# Mutational analysis of a minibinder against a bacterial RES domain-containing protein

The starting design is a 63-residue minibinder that lays two helices and a C-terminal loop against its target, a bacterial RES domain-containing protein.

Starting design: LPERMTLLEIRRAKSRMVREAERRVESGEISEEEGREASHQIRRDIKAAARRSGFEPGLVFPH

Target: MDAKEYYDLISSQFSQNIKIFEDMISFFMNQQKISQSDFDSYIHDKDIDYNKDYFESLYEIFCCLELFISDGKLKLYKFLQPEWNVPRVVLNKSDFESVFSEDSQGIEFIYRGLSKEEFDSGEFRQSWTTDLSVAEDFSSRDYNQPNGLVVKTLFNLEKVLHIAKLPEYEVIVENGAIKKPSVEIIRTI

Here is the predicted structure of the unmutated complex.
Amino acid sequence: MDAKEYYDLISSQFSQNIKIFEDMISFFMNQQKISQSDFDSYIHDKDIDYNKDYFESLYEIFCCLELFISDGKLKLYKFLQPEWNVPRVVLNKSDFESVFSEDSQGIEFIYRGLSKEEFDSGEFRQSWTTDLSVAEDFSSRDYNQPNGLVVKTLFNLEKVLHIAKLPEYEVIVENGAIKKPSVEIIRTI
Amino acid sequence: LPERMTLLEIRRAKSRMVREAERRVESGEISEEEGREASHQIRRDIKAAARRSGFEPGLVFPH
Repeated sequence: MDAKEYYDLISSQFSQNIKIFEDMISFFMNQQKISQSDFDSYIHDKDIDYNKDYFESLYEIFCCLELFISDGKLKLYKFLQPEWNVPRVVLNKSDFESVFSEDSQGIEFIYRGLSKEEFDSGEFRQSWTTDLSVAEDFSSRDYNQPNGLVVKTLFNLEKVLHIAKLPEYEVIVENGAIKKPSVEIIRTI
Repeated sequence: LPERMTLLEIRRAKSRMVREAERRVESGEISEEEGREASHQIRRDIKAAARRSGFEPGLVFPH
């Protein structure tokens, strides 16, 4: 089951709760950082019964917001699919604690597995990786990418919001920082 | 990993395996390169568990 099928399943089985989901996503996307107290207040104020056994999507949302830690918005960004009728998450520097200079040493290129449609649009998403095999995995049929590409661009620390290690060796860049002329296709499917 | 797992069980297993690999790298028990290989193995094992359980990998490793 892919992300779109999962969303459609939730929508078909729990249609009355989909409005609660959309409203919650919209609310939290306007926050720089969400505490457990902020989440608890929202749940209480909106009369949301999180403990009822309605749909796994509320649990997945909670996991994306994961006790409202510093990377909760990043998890939400990655969980929300573009084909869902929800507001787009844009990641900013304030969504991350810091970038340590020692973590950037030796990085020359960053890679992304993406669709031909994304490449042709020139509107690149913010999540890249230093690990080529991770980018190759994201371009594969495992992610329903029949025209998947692997691309690379120069690493630019000035445009970086976040650097991570396991499991994806992720580099988050400023929205709009990567321009199509700077991007090289290194693999086609 | 068990033959069939719920999506929640798969996500929790992923989190445990990633945290353990991170701990081993940070403590010096394994090198950063060994940590990278462990990460690739975690991705393979968790994706396989998801497929056996009827889930697409994107539900566990979102794009």

The binder's first helix rests Val18 and Glu22 on target Leu166. Its second helix presents Arg36, Arg43, Lys47 and Arg51 to an acidic surface formed by target Asp131, Asp137, Asp142 and Glu168. The loop reaches the target's N-terminus and the rings of target Phe79, Phe138 and Tyr143.

Nothing here has been assayed; all structures and effects on binding are a model's predictions. Each mutant is made from, and compared with, the best design so far, called the parent sequence.

## E22R+R36L+K47Q

Binder Glu22 lies against target Leu166, while binder Arg36 forms a salt bridge with target Asp131, and binder Lys47 with target Asp137 and Asp142. Swapping in E22R+R36L+K47Q is predicted to leave a far weaker binder. The mutant cannot be placed on the target with confidence. Removing two positive charges from the acidic surface is a likely cause, although no mutation is isolated.

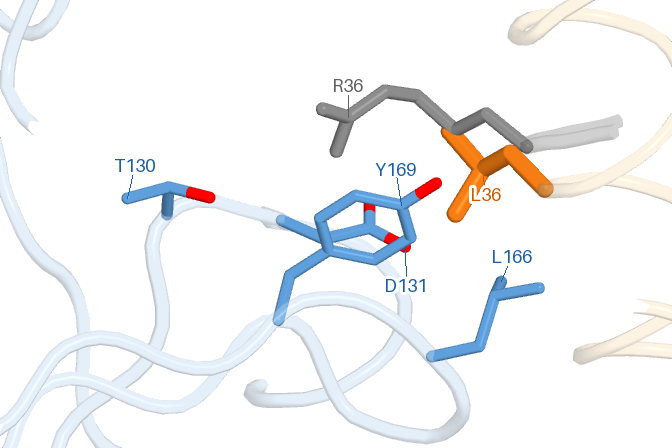
R36L is shown near target Asp131 and Tyr169, with the old side chain gray, the new one orange and target residues blue. The close-ups each come from a single predicted structure, whose polar contacts are dashed; the text goes by what most predictions agree on, which may be fewer bonds.

## E22D

This mutation shortens binder Glu22, which contacts target Leu166, by one methylene. In the E22D mutant, predicted recognition of the target is essentially intact. Asp22 only grazes the leucine and the binder shifts, suggesting that this packing contributes little. The parent sequence is retained.

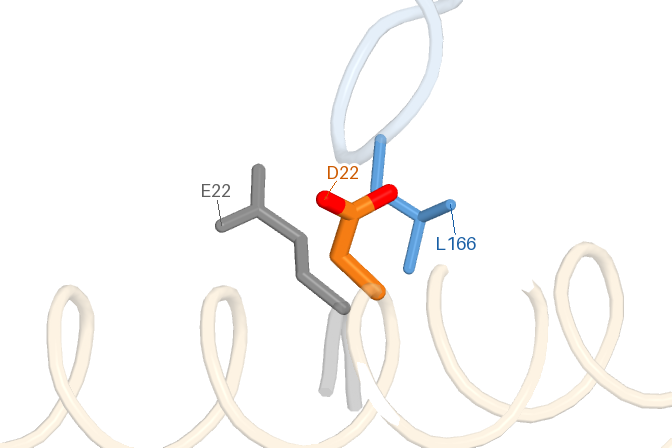
E22D is shown beside target Leu166.

## H40R+G58V+P62L

Binder His40 hydrogen-bonds to target Asp131 and Ser133. In the binder's loop, Gly58 brushes target Asp142 and Tyr143, and Pro62 rests on target Lys78 and Phe79. Against the target, H40R+G58V+P62L makes for a worse predicted binder.

Val58 gains packing on target Tyr143 and Leu62 keeps the proline's partners, but Arg40 loses both hydrogen bonds. The binder also shifts, giving up its salt bridge to target Glu168 and hydrogen bonds to target Tyr143 and Gly113. These polar losses may outweigh the added packing.

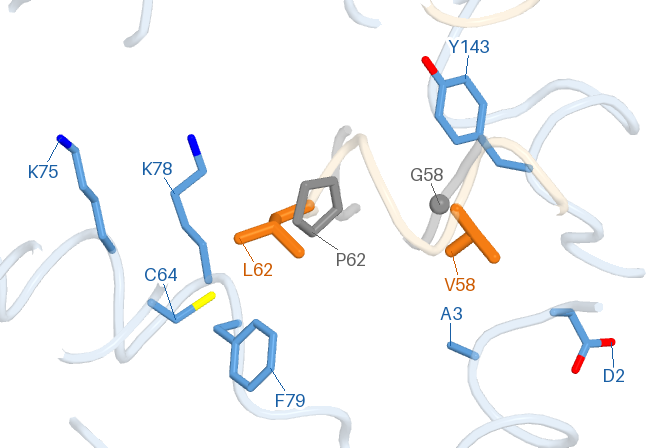
P62L and G58V are shown with target Lys78, Phe79 and Tyr143.

## L7P

Binder Leu7, in the first helix, makes only glancing contact with target Tyr6. With L7P, computed binding comes out about equal to that of the parent sequence, which is kept. Pro7 lightly touches target Cys64, and the binder's loop trades a hydrogen bond to target Tyr143 for packing. Proline is perhaps tolerated because it sits near the start of the helix.

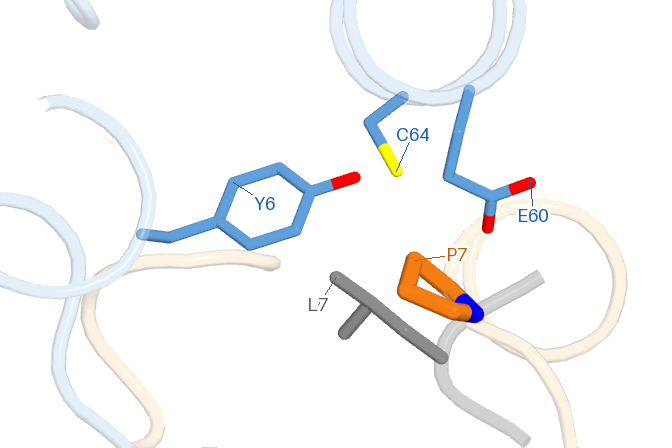
L7P is shown with target Tyr6, Glu60 and Cys64.

## V18A+R19Y+R36K

On the binder, Val18 sits against target Leu166 and Pro167, Arg19 has no steady partner, and Arg36 engages target Asp131 and Tyr169. The modelled interface after V18A+R19Y+R36K is plausibly less stable. No reliable binding geometry emerges. Alanine offers less hydrophobic surface, and lysine keeps arginine's charge without its broad guanidinium group, so either could contribute.

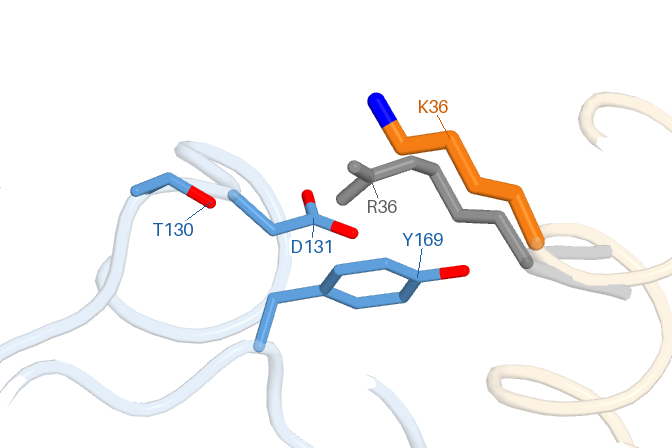
R36K is shown with target Thr130, Asp131 and Tyr169.

## E22L+G35Y+K47N

These mutations replace binder Glu22 beside target Leu166, binder Gly35 at the edge of target Leu166 and Tyr169, and binder Lys47 between target Asp137 and Asp142. Introducing all three is expected to weaken binding greatly. The binder's placement becomes uncertain. Asparagine cannot maintain the lysine's salt bridges, and tyrosine may crowd the space left by glycine.

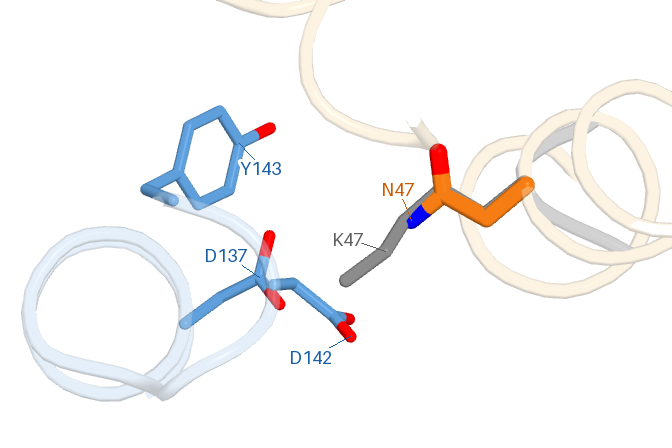
K47N is shown near target Asp137 and Asp142, with the mutant laid onto the earlier design's pose.

## R36P

Besides pairing with target Asp131, binder Arg36 packs against target Tyr169 and hydrogen-bonds to it through its own backbone. In the R36P mutant, predicted recognition is poorer, and no dependable pose is found. Position 36 therefore matters on its own, though the cost could reflect either lost contacts or proline's distortion of the second helix.

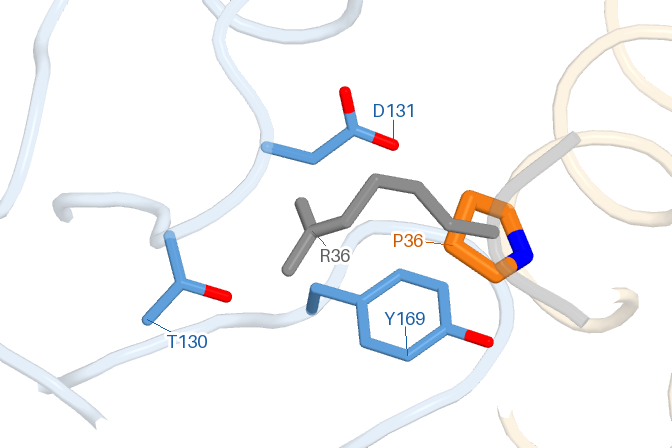
R36P is shown beside target Asp131 and Tyr169.

## G58S

Binder Gly58, in the loop, scarcely contacts target Asp142 and Tyr143. G58S makes for a better predicted binder and enters the parent sequence. Ser58 packs against target Tyr143 and hydrogen-bonds to the backbone of target Ala3. A small polar side chain plausibly fills this gap while restraining a flexible loop.

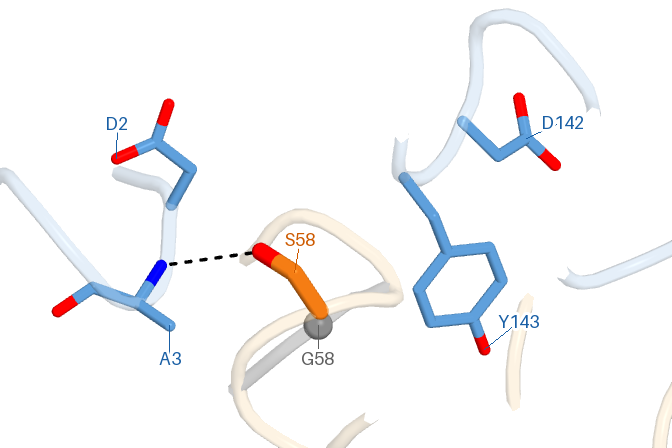
G58S is shown with target Ala3, Asp142 and Tyr143.

## H63N

The binder's terminal His63 hydrogen-bonds to the backbone of target Gly113 and lies against target Phe138 and Tyr143. With H63N, computed binding comes out stronger than for the parent sequence, and the mutation is carried forward. Asn63 keeps the contacts with target Gly113 and Phe138 and adds a hydrogen bond to target Arg112. Its compact amide, both donor and acceptor, seems well suited to this partly polar site.

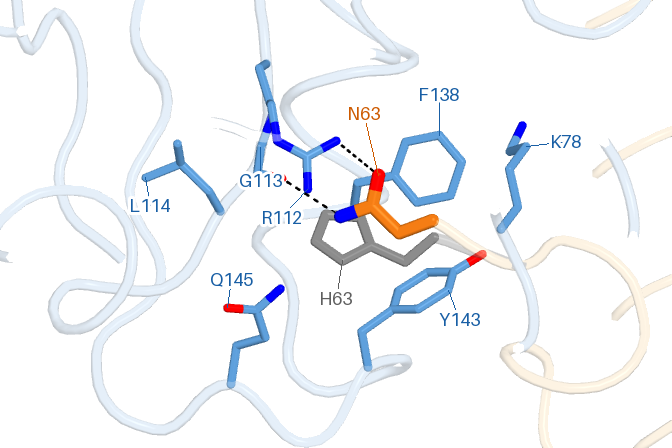
H63N is shown with target Arg112, Gly113 and Phe138.

## L59I

Binder Leu59 now packs against target Ala3 and Tyr6. The modelled interface after L59I is plausibly as stable as before, and leucine stays. Ile59 keeps both partners, suggesting that either aliphatic shape fits. Elsewhere, the binder gains a hydrogen bond to target Arg125 and loses those to target Ser133 and Ala3.

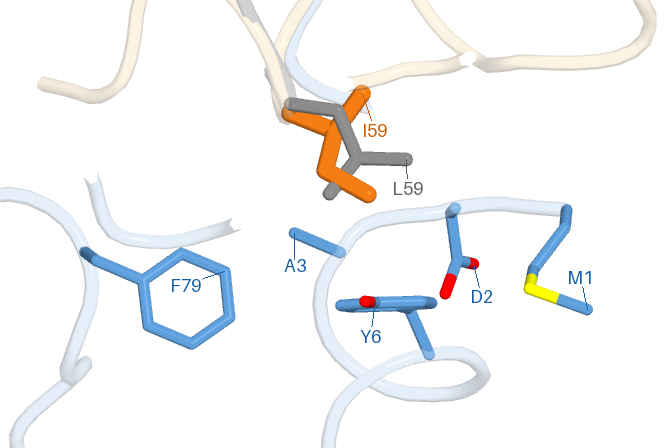
L59I is shown beside target Ala3 and Tyr6.

## E22S+R43H+S58A

On the binder, Glu22 contacts target Leu166, Arg43 bridges target Asp137 and Glu168, and Ser58 engages target Ala3 and Tyr143. Swapping in E22S+R43H+S58A is predicted to leave a weaker binder. His43 replaces two salt bridges with a hydrogen bond to the backbone of target Pro167, Ala58 retains only packing, and Ser22 hardly reaches its partner. The lost positive charge is a reasonable suspect, but the effects are not separated.

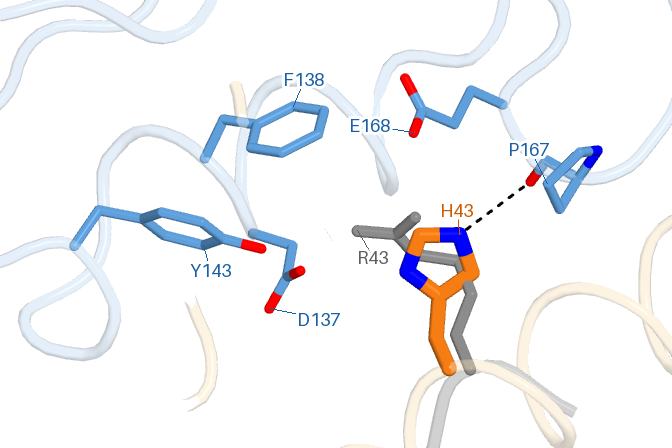
R43H is shown with target Asp137, Pro167 and Glu168.

## R51Y+E56F+N63I

Binder Arg51 pairs with target Asp142. In the binder's loop, Glu56 lies along target Met1 and Asp2, and Asn63 bonds to target Arg112 and Gly113. In this mutant, predicted recognition is far poorer. Tyr51 keeps an uncharged hold on target Asp142, Phe56 has no steady contact, and Ile63 merely packs against target Tyr143. Hydrophobic bulk appears to be a poor substitute for these polar interactions.

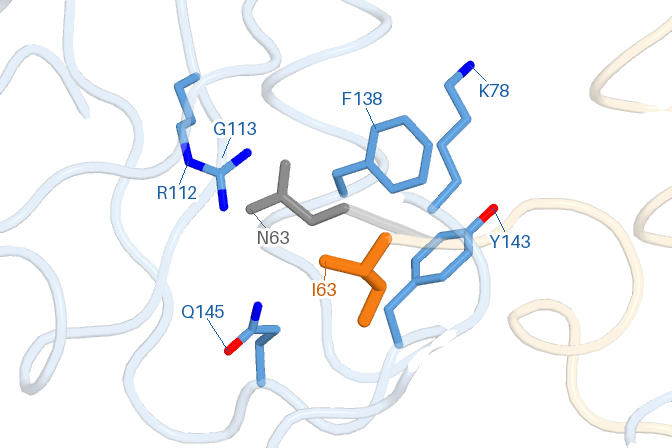
N63I is shown with target Arg112, Gly113 and Tyr143.

## R43E

This mutation reverses the charge of binder Arg43, the second-helix partner of target Asp137 and Glu168. Against the target, R43E is expected to make for a worse binder. Both salt bridges disappear, and Glu43 places its carboxylate near target Asp137. Attraction probably gives way to repulsion, supporting a role for positive charge here.

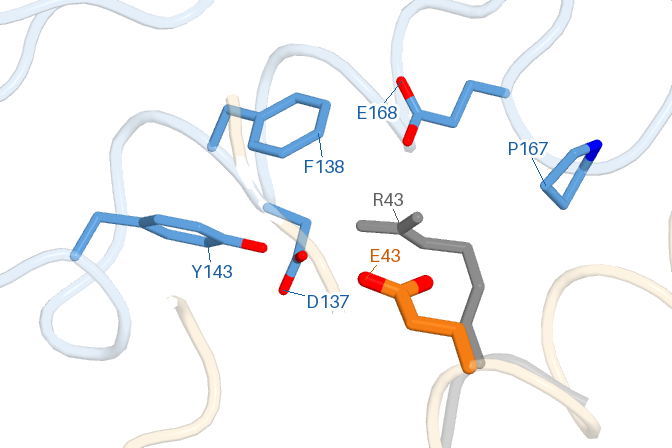
R43E is shown beside target Asp137 and Glu168.

## E56I+F61L+N63T

In the binder's loop, Glu56 and Phe61 use their backbones to hydrogen-bond to target Met1 and Tyr143, respectively, while Asn63 bonds to target Arg112 and Gly113. With E56I+F61L+N63T, computed binding comes out far weaker than for the parent sequence.

Leu61 preserves its backbone bond, but Ile56 disengages and Thr63 bonds instead to target Ser127. The first helix also loses contacts with target Cys63 and Cys64, so the disturbance may extend beyond the loop.

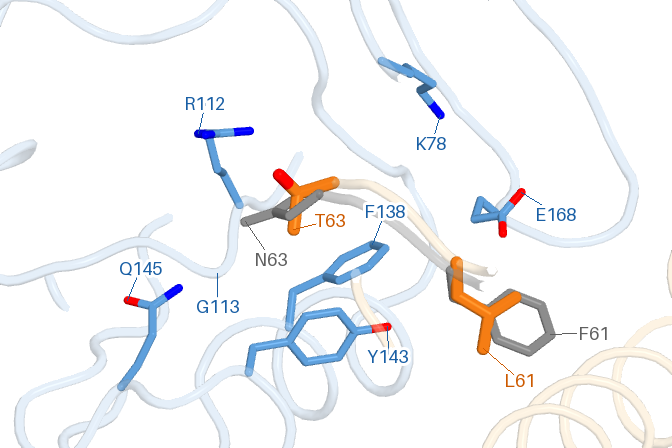
N63T and F61L are shown with target Arg112, Phe138 and Tyr143.

## L8I+R36L+S58E

On the binder, Leu8 touches target Cys63, Arg36 holds target Asp131 and Tyr169, and Ser58 bonds to target Ala3. The modelled interface after L8I+R36L+S58E is plausibly much less stable. Ile8 moves to target Tyr50, while Leu36 and Glu58 retain only packing, on target Tyr169 and Tyr143, respectively. Removing a positive charge and adding a negative one probably suits this acidic surface poorly.

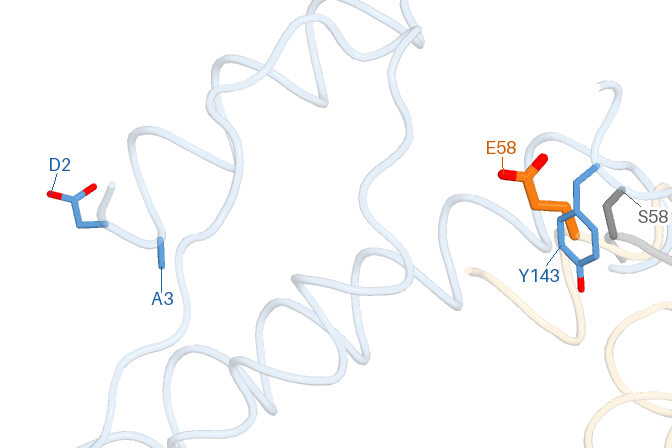
S58E is shown with target Asp2, Ala3 and Tyr143.

## K47R+L59Y+F61L

Binder Lys47 bridges target Asp137 and Asp142, binder Leu59 rests on target Ala3 and Tyr6, and the backbone of binder Phe61 bonds to target Tyr143. Introducing K47R+L59Y+F61L is predicted to leave a far weaker binder. Leu61 keeps its bond, but Arg47 pairs only with target Asp137 and Tyr59 finds no steady partner. Shape may matter at these sites as well as charge and hydrophobicity.

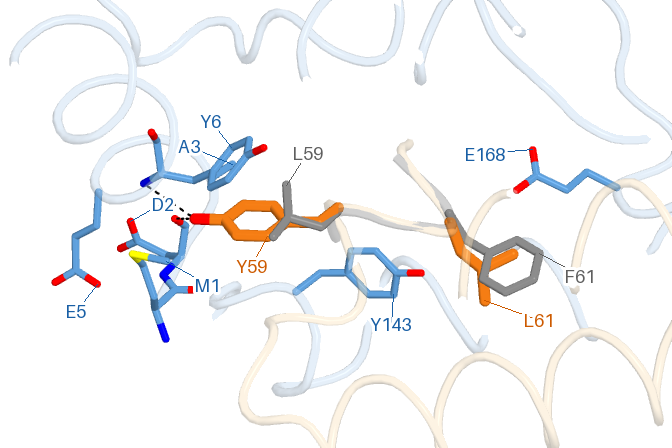
L59Y and F61L are shown with target Ala3, Tyr6 and Tyr143.

## R11I+K14E+S15E

In the parent sequence's first helix, Arg11 contacts target Cys64 and Leu65 and pairs with target Glu66, Lys14 sits near the like charge of target Lys75, and Ser15 grazes target Glu66. In this mutant, predicted recognition is better, and all three mutations are carried forward.

Glu15 forms a salt bridge with target Lys75, whereas Ile11 and Glu14 only brush the target. Replacing repulsion with attraction plausibly outweighs the lost arginine contacts, although no single mutation can be credited.

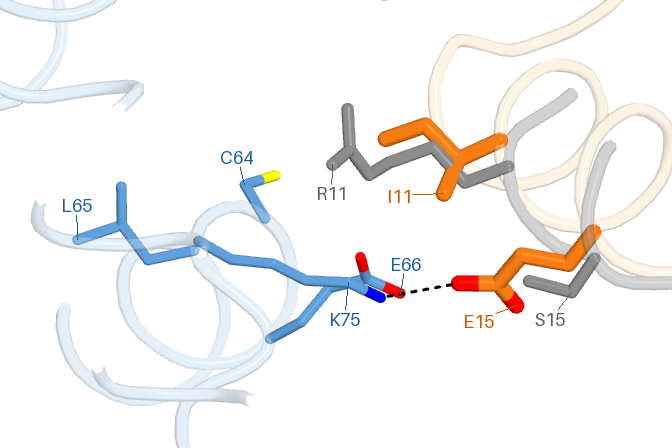
R11I and S15E are shown with target Cys64, Glu66 and Lys75.

## E56D

Binder Glu56 packs against target Met1 and Asp2 and shares a backbone hydrogen bond with the former. E56D makes for an essentially unchanged predicted binder and is not adopted. Asp56 loses the methionine packing but keeps the other interactions, which suggests that the shorter acid suffices.

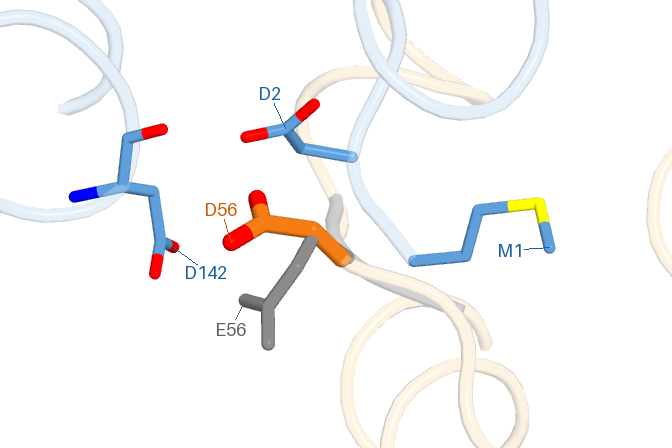
E56D is shown with target Met1, Asp2 and Asp142.

## The final design and the target's preferences

The best design carries R11I+K14E+S15E+G58S+H63N. It is predicted to bind far better than the starting design, with a confidently modelled interface.

Final design: LPERMTLLEIIRAEERMVREAERRVESGEISEEEGREASHQIRRDIKAAARRSGFEPSLVFPN

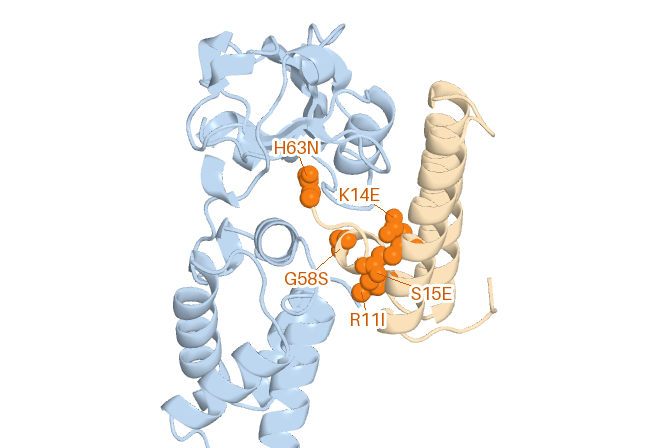
The final complex is shown with the target pale blue, the binder pale orange and side chains that differ from the start as orange spheres.

The predictions favor charge matched to each part of the target. On the binder's second helix, Arg36, Arg43, Lys47 and Arg51 complement target Asp131, Asp137, Asp142 and Glu168, with single mutants supporting the importance of positions 36 and 43. On its first helix, the favored combination places an acid at position 15 opposite target Lys75 and retains hydrophobic Val18 against target Leu166 and Pro167.

In the binder's loop, the predictions favor a small polar serine at 58 beside target Tyr143, an aliphatic residue at 59 against target Ala3 and Tyr6, and asparagine at 63 to bond with target Arg112 and Gly113. Either acidic residue serves at binder positions 22 and 56, and position 7 tolerates proline.

They disfavor proline at binder position 36 and negative charge at 43. On the less direct evidence of combined mutations, they also argue against neutralizing the second helix's basic residues, placing hydrophobic side chains at 56 or 63, or introducing tyrosine at 59.